# Substitutions in an antibody against RraB

A lone tryptophan, the only one in the target sequence, lies on a strand of the binding site, amid tyrosines and acidic side chains. The target is the ribonuclease E inhibitor RraB from Bacillales, and the binder is an antibody Fv. All structures and binding effects here are inferred by computation, not observed.

Target sequence: MSETIEELRQRESLDLETINALKKEGSNFEKEHYLEHYFFLKTESSIEEIARRLNDMGYDLYEPNLVEEDQQELFMFKVAKKCFIEPDMIFETTKYLTELAIQFGGSASCYDGWETQVIK

Starting design: VH: EVQLVESGAEVKKPGASVKVSCKASGYAFAQHFLHWVRQAPGQRLEWMGWIRVRNGRKKYSQKFQDRVTITRDTSASTAYMELSSLRSEDTAIYYCAREKFGESNGGEIKSSDALAYWGQGTLVTVSS VL: QSALTQPASVSGSPGQSITISCTGTSSDVGSLRAVSWFQQHPGKAPKLMLYDDSKRASGVSSRFSGSKSGNTASLTISGLQAEDEADYYCSSLGSSGMVVFGGGTKLTVL

Predicted starting complex, target first:
């Protein structure tokens, strides 16, 4: 399975909103930012599959935390890596992470976007 | 710099509700979690819950889940904590707090986000 | 929610070293979940001193150090100074993403 066109448009729109929020706060895009990405996954096996691949790509991995959403248990799983913030590179990164979410989590919505600090 | 500025002190009667605000500045508000922690006089810190500002996902402490509502208004860079059915033991200082910025450490497994930024606290007094 | 166990009070003289313990279980402190330490002066919000068991927060003196062994984390303050007199709290994330605090330790200098 792959992203639908609507899912792709939504993902890229949210990426641009995040980039614009960082611009509004005065972040220096000539510097690398430490981007933290969130997954919400149903099983530990999904985490293990995603973690193995992202570790190989140099991501820092965080210990998952169990959370409840709508009376279902989910694992909140954070991964992070330094990168420059350029829209096309961000779109490629979030596309790949969404593909992992579809393949191992069963849904594009298992990838829950990214965050970073403002760097002056 | 990161700043969290909370609303002023409140005096409430038992059975009422209180809504404390936390206005954030100095960072991309929608990009982070926000936590609420309270401290009754002379007592330990108690975690109440967090909100993921980006999409409103929440986790509440089991102790407070039936009475607490955490919300945010991203256009105002403000989070809110509402506690209903107040009792005298709810007299406490209520803090908002935000996690520290992450840092690269060469792929080492990391296990937590520490609460590095705190509001000044809001005293809520519940008196009969 | 269970509190992490800390001594109620600890005292020391200026220049001494003291250690404050924080004991939890194998599912919080004894797991890979990191421990944080907070200093709180009267009337003030908590201040993050240490995170990830032993890393100092920005601007925190090297007199503050942390360690963890088994189910017990420790905060050590060397070269005690009068301004170190405060309440100290440990915290850890529980398995459900809940923050768990210790009961607090009052440090008295002199």
């Amino acid at each position: 399975m792959s992203e639908t066109i609507e899912e792709l448009r939504q993902r890229e729109s949210l990426d641009l909103e995040t980039i614009n929020a960082l611009k509004k706060e005065g972040s220096n895009f000539e510097k690398e930012h430490y981007l933290e990405h969130y997954f919400f996954l149903k099983t530990e096996s999904s985490i293990e599959e995603i973690a193995r691949r992202l570790n190989d790509m140099g991501y820092d991995l965080y210990e998952p935390n169990l959370v409840e959403e709508d009376q279902q248990e989910l694992f909140m799983f954070k991964v992070a890596k330094k990168c420059f913030i350029e829209p096309d590179m961000i779109f490629e990164t979030t596309k790949y992470l969404t593909e992992l979410a579809i393949q191992f989590g069963g849904s594009a919505s298992c990838y829950d976007g990214w965050e970073t600090q403002v760097i002056k | 710099e990161v700043q969290l500025v909370e609303s002023g002190a409140e005096v409430k009667k038992p059975g009422a509700s209180v809504k404390v605000s936390c206005k954030a500045s100095g960072y991309a508000f929608a990009q982070h979690f926000l936590h609420w922690v309270r401290q009754a006089p002379g007592q330990r810190l108690e975690w109440m819950g967090w909100i993921r500002v980006r999409n409103g996902r929440k986790k509440y402490s089991q102790k407070f889940q039936d009475r607490v509502t955490i919300t945010r208004d991203t256009s105002a860079s403000t989070a809110y904590m509402e506690l209903s059915s107040l009792r005298s033991e709810d007299t406490a200082i209520y803090y908002c707090a935000r996690e520290k910025f992450g840092e690269s450490n060469g792929g080492e497994i990391k296990s937590s986000d520490a609460l590095a930024y705190w509001g000044q606290g809001t005293l809520v007094t519940v008196s009969s | 929610q269970s509190a992490l166990t800390q001594p109620a009070s600890v005292s020391g003289s200026p220049g001494q070293s003291i250690t404050i313990s924080c004991t939890g279980t194998s599912s919080d402190v004894g797991s890979l979940r990191a421990v944080s330490w907070f200093q709180q002066h009267p009337g003030k919000a908590p201040k993050l001193m240490l995170y990830d068991d032993s890393k100092r927060a920005s601007g925190v003196s090297s007199r503050f150090s942390g360690s963890k062994s088994g189910n017990t984390a420790s905060l050590t303050i060397s070269g005690l100074q009068a301004e170190d007199e405060a309440d100290y709290y440990c915290s850890s994330l529980g398995s459900s993403g809940m923050v768990v605090f210790g009961g607090g330790t009052k440090l008295t200098v002199l």

Numbering is sequential along each chain and follows no antibody scheme. Binder residues are marked heavy or light.

## Trial 1: heavy R57P

Heavy R57, in CDR-H2, rests against target F40 and E69 and forms a salt bridge with the latter. Is predicted binding gained or reduced with R57P?

Result: Greatly reduced. The variant cannot be placed reliably on the target. Proline removes the charge and restricts the backbone, and either could be responsible. The starting design remains the running best.

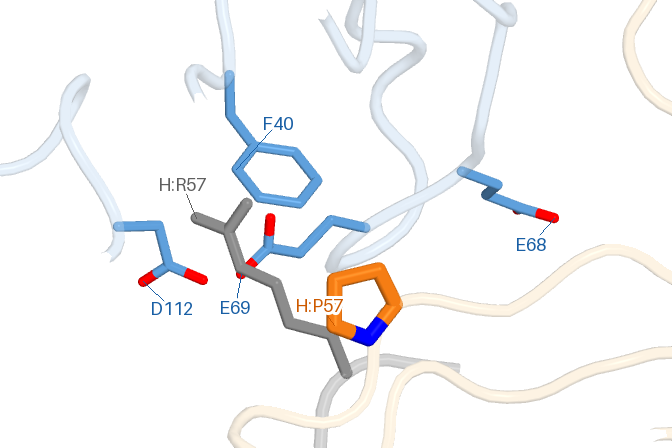
Heavy R57P near target F40, E69 and D112, with the old side chain gray, the new one orange and target residues blue. Only one of the repeated predictions is pictured each time, with dashes for its possible hydrogen bonds; a bond that most other predictions lack is treated as absent in the text.

## Trial 2: heavy K110Y

Heavy K110, in CDR-H3, hydrogen-bonds to target Y34, lies against Y62 and pairs its backbone with that of E63. Does K110Y reduce predicted affinity?

Result: Yes, predicted affinity decreases, so lysine stays. Tyrosine keeps the target Y62 and E63 contacts but loses the Y34 bond. Light R33 also releases the backbone of target P64, while heavy A28 meets target L22. Losing a positive charge beside this acidic surface may be the cost.

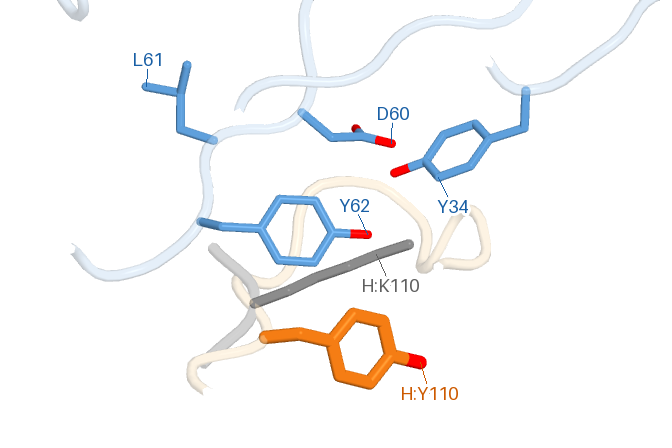
Heavy K110Y with target Y34, D60, L61 and Y62.

## Trial 3: heavy E103V

Heavy E103, in CDR-H3, hydrogen-bonds through its backbone to target Y34. Would E103V be expected to bind less well than the running best?

Result: Yes, much weaker binding is predicted, and glutamate stays. No dependable binding arrangement emerges. A backbone contact alone does not explain this, though valine, branched close to the backbone, may disfavor the loop's shape.

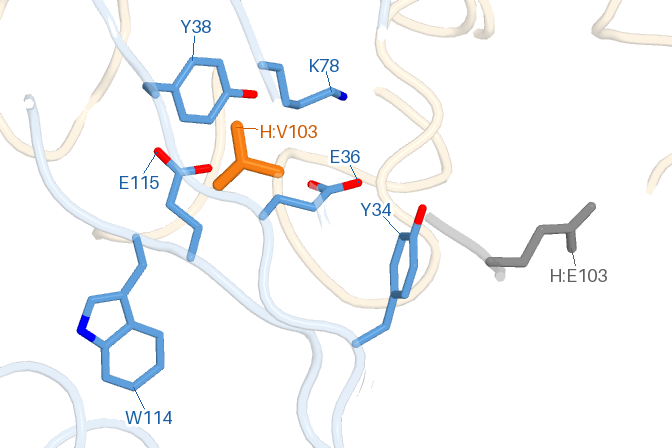
Heavy E103V laid onto the earlier design's pose, near target Y34, E36, K78 and W114.

## Trial 4: light L32S

Light L32, in CDR-L1, only grazes target E63. Is L32S expected to keep, gain or lose binding?

Result: It is expected to gain binding and becomes the running best. Serine hydrogen-bonds to target E63, and heavy S111 settles against the same residue, although light R33 loses its bond to target P64. A small hydroxyl probably suits the carboxylate better than a greasy leucine does.

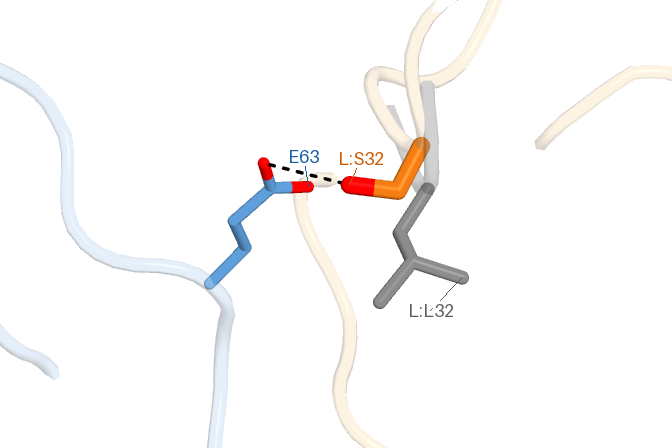
Light L32S beside target E63.

## Trial 5: heavy Y27G

Heavy Y27, in CDR-H1, makes only glancing contact with target E25 and V118. Can one order Y27G without expecting to lose binding?

Result: Yes, predicted binding holds about steady, and the running best is unchanged. Glycine stays just as peripheral. Heavy Q31 leaves target T18 and E115, while heavy F29 meets target T18 and A21 and heavy F33 meets target F40. These shifts may offset one another, and the tyrosine ring seems dispensable.

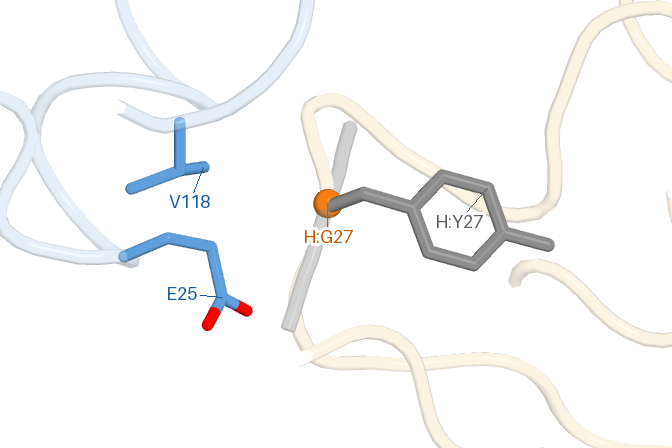
Heavy Y27G near target E25 and V118.

## Trial 6: heavy R54Y

Heavy R54, in CDR-H2, lies against target L14, D112 and G113 and hydrogen-bonds to the D112 backbone. Is predicted binding gained or reduced with R54Y?

Result: Neither; it is about unchanged, and arginine stays. Tyrosine keeps the packing without the hydrogen bond, suggesting that covering this patch matters more than bonding to it. Among other shifts, heavy R98 replaces heavy R52 in a salt bridge with target E115.

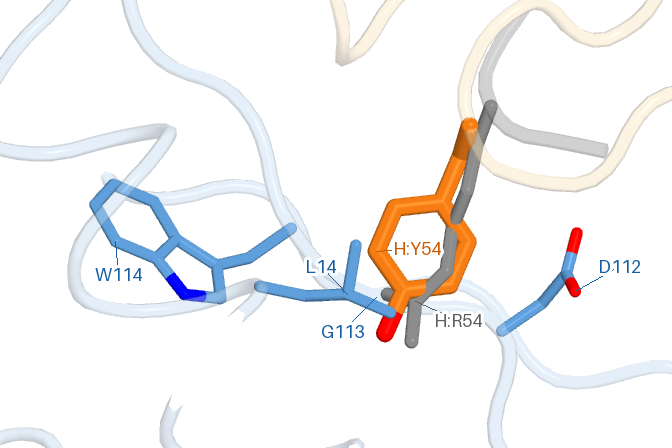
Heavy R54Y with target L14, D112, G113 and W114.

## Trial 7: heavy F101S+I109W

In CDR-H3, heavy F101 touches target T116 and Q117, and heavy I109 touches target E63. Does F101S+I109W reduce predicted affinity?

Result: No, predicted affinity increases, and both substitutions are carried forward. Serine retains only target Q117, whereas tryptophan spreads across target A51, L61, Y62, E63 and F77. A broad ring on this largely hydrophobic patch is a plausible source of the gain, but neither substitution is tested alone.

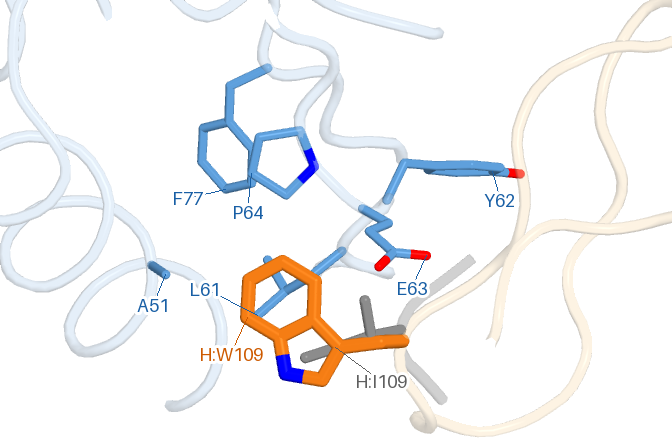
Heavy I109W with target A51, L61, Y62, E63 and F77.

## Trial 8: heavy R57T+S112G

Heavy R57 still contacts target F40 and pairs with E69, while heavy S112, in CDR-H3, brushes target N65. Would R57T+S112G be expected to bind less well than the running best?

Result: Yes, weaker binding is predicted, and neither is kept. Threonine touches target F40 and V67 and offers E69 a hydrogen bond in place of the salt bridge. Glycine scarcely reaches target Y62. The shorter, neutral threonine or a more flexible CDR-H3 could account for the loss.

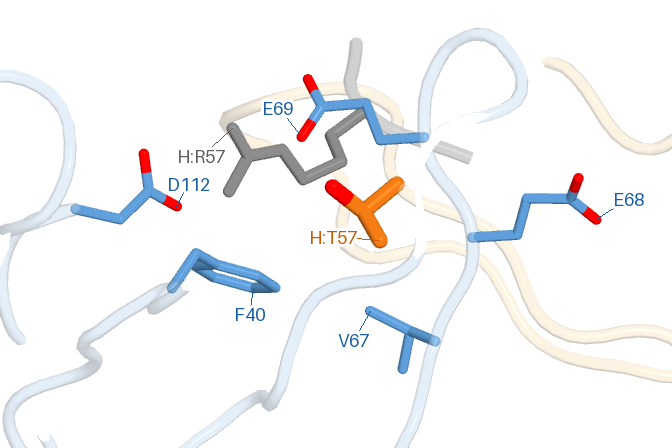
Heavy R57T with target F40, V67 and E69.

## Trial 9: heavy K110R

Heavy K110 now lies against target D60 and Y62, forms a salt bridge with D60, and bonds backbone to backbone with L61 and E63. Is K110R expected to keep, gain or lose binding?

Result: It is expected to keep it, leaving the running best as it is. Arginine retains only the target Y62 and E63 contacts, just as tyrosine does in trial 2. Positive charge may therefore help even without a salt bridge, though the two trials start from different designs.

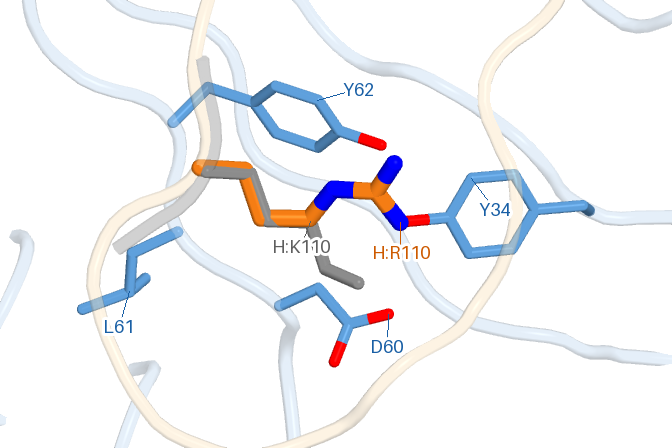
Heavy K110R with target Y34, D60, L61 and Y62.

## Trial 10: heavy W109L+K110P

Heavy W109 covers the patch around target L61 and Y62, and heavy K110 holds the same target loop from D60 to E63. Can one order W109L+K110P without expecting to lose binding?

Result: No, predicted binding drops sharply, and the pair is discarded. The antibody sits differently, with leucine on target V67 and proline making no lasting contact. Proline lacks the amide hydrogen used in backbone pairing, and leucine covers less surface than tryptophan, so either may unseat the loop.

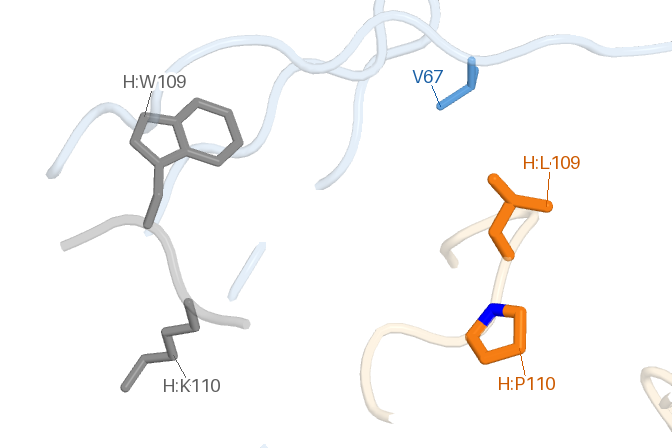
Heavy W109L+K110P near target V67, with the old binder laid onto the new pose.

## Trial 11: heavy Y27D+E99D

Heavy Y27 skims target E25 and V118, and heavy E99, in CDR-H3, sits near the like-charged target E115. Is predicted binding gained or reduced with Y27D+E99D?

Result: Greatly reduced, with no trustworthy model of the complex, so neither is kept. Heavy D27 may repel target E25, while heavy D99 keeps its negative charge on a shorter side chain and could disturb CDR-H3. Their effects cannot be separated.

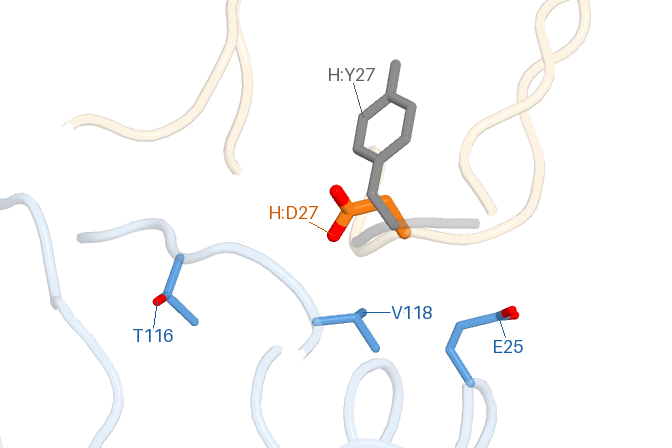
Heavy Y27D near target E25, T116 and V118.

## Trial 12: heavy Y27P

Heavy Y27 remains at the fringe of the interface, by target E25 and V118. Does Y27P reduce predicted affinity?

Result: Yes, predicted affinity falls steeply, and tyrosine stays. The variant's placement is too uncertain to give contacts. Since glycine is tolerated here, proline's constraint on the CDR-H1 backbone is a likelier cause than the missing aromatic ring.

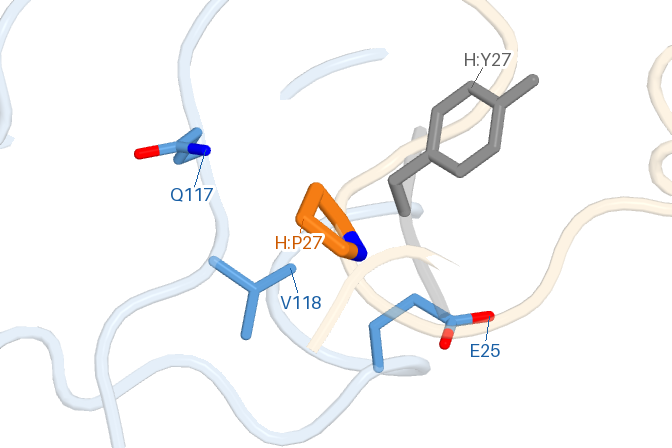
Heavy Y27P near target E25, Q117 and V118.

## Trial 13: heavy S104P

Heavy S104, in CDR-H3, touches target Y34 and hydrogen-bonds to D60. Would S104P be expected to bind less well than the running best?

Result: No; better binding is predicted, and S104P is carried forward. Proline gives up the hydrogen bond and nestles against target Y34 and K82, while heavy H32 gains a bond to the target T116 backbone. Proline rings fit well against aromatic faces, and this one may also steady a shape the loop already adopts.

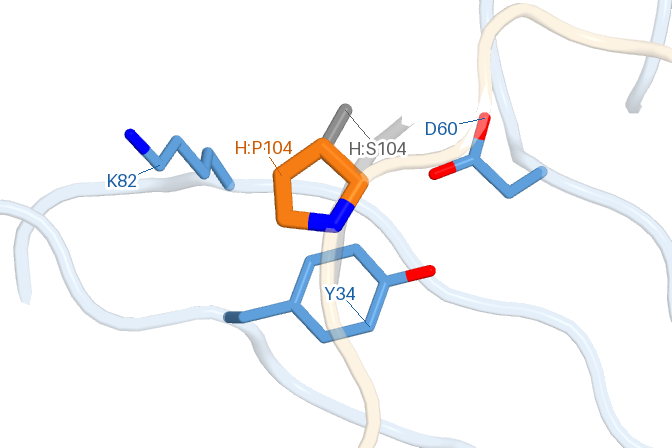
Heavy S104P with target Y34, D60 and K82.

## Trial 14: heavy Q31T

Heavy Q31, in CDR-H1, contacts target T18 and E115 and hydrogen-bonds to T18. Is Q31T expected to keep, gain or lose binding?

Result: It is expected to gain binding and becomes the running best. Threonine touches only target E115, to which heavy H32 gains a backbone hydrogen bond while releasing target T116. Heavy N55 closes on target D112, and heavy R57 trades its target E69 salt bridge for contact with target L74. The shorter side chain may let its neighbors seat better, though this mix of gains and losses leaves the cause unclear.

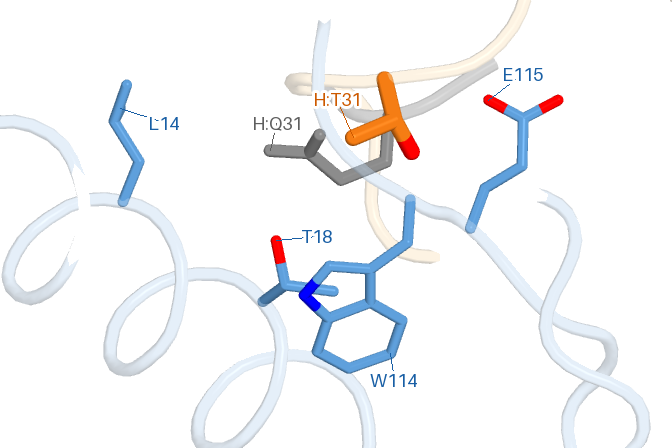
Heavy Q31T with target L14, T18, W114 and E115.

## Trial 15: heavy H32N

Heavy H32, in CDR-H1, presses against target E115 and hydrogen-bonds to it through both side chain and backbone. Can one order H32N without expecting to lose binding?

Result: No, predicted binding drops greatly, so histidine stays. Asparagine keeps only the backbone bond, and heavy R54 and N55 lose contacts around target D112 and G113. Heavy R57 regains its salt bridge with target E69 without rescuing the design. The histidine ring probably supplies reach and packing that asparagine lacks.

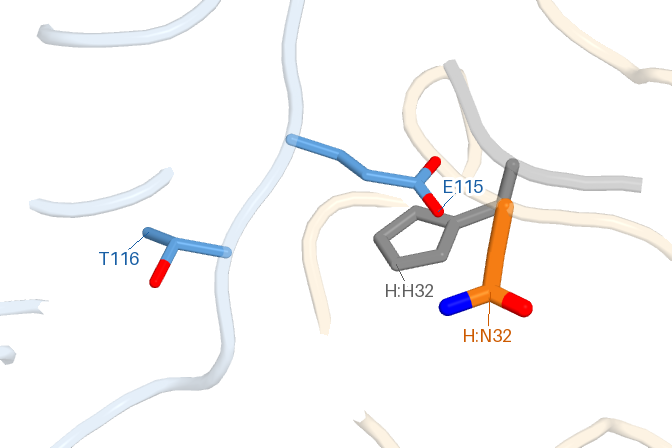
Heavy H32N with target E115 and T116.

## The resulting design

The overall best is the trial 14 design, carrying heavy Q31T+F101S+S104P+I109W and light L32S. It is predicted to bind far better than the start, and its interface is modelled with confidence.

Final design: VH: EVQLVESGAEVKKPGASVKVSCKASGYAFATHFLHWVRQAPGQRLEWMGWIRVRNGRKKYSQKFQDRVTITRDTSASTAYMELSSLRSEDTAIYYCAREKSGEPNGGEWKSSDALAYWGQGTLVTVSS VL: QSALTQPASVSGSPGQSITISCTGTSSDVGSSRAVSWFQQHPGKAPKLMLYDDSKRASGVSSRFSGSKSGNTASLTISGLQAEDEADYYCSSLGSSGMVVFGGGTKLTVL

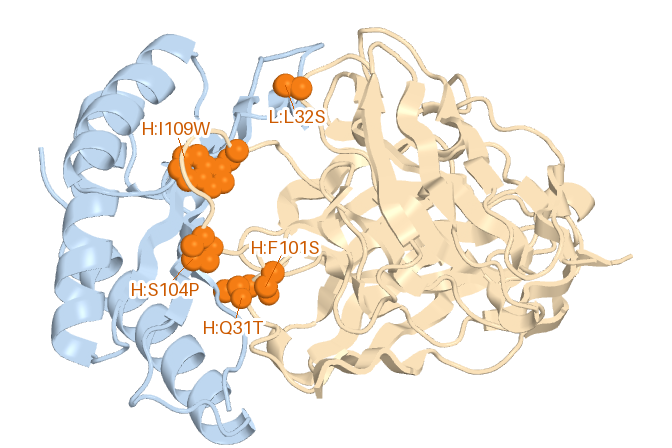
The final complex, with the target pale blue, the binder pale orange and side chains that differ from the start as orange spheres.

## What this target wants

The predictions favor hydrogen-bond donors and positive charge facing the target's acids: heavy H32 at target E115, heavy R52 at target D112 and E115, and a small hydroxyl at light 32 for target E63. They prefer threonine to glutamine at heavy 31, accept lysine or arginine at heavy 110, and accept arginine or tyrosine at heavy 54. Arginine remains favored at heavy 57, although its salt bridge appears dispensable.

They also favor rings on the hydrophobic patches: heavy F33 on target Y38 and M76, heavy W50 on target V67, and heavy P104 on target Y34. Heavy W109, introduced together with F101S, covers target L61 and Y62. The roles of heavy F33, W50 and R52 rest on modelled contacts alone.

The predictions argue against asparagine at heavy 32, valine at heavy 103, tyrosine at heavy 110, and the heavy pairs Y27D+E99D, R57T+S112G and W109L+K110P. Proline depends on its position: it is favored at heavy 104 and strongly disfavored at heavy 27 and 57.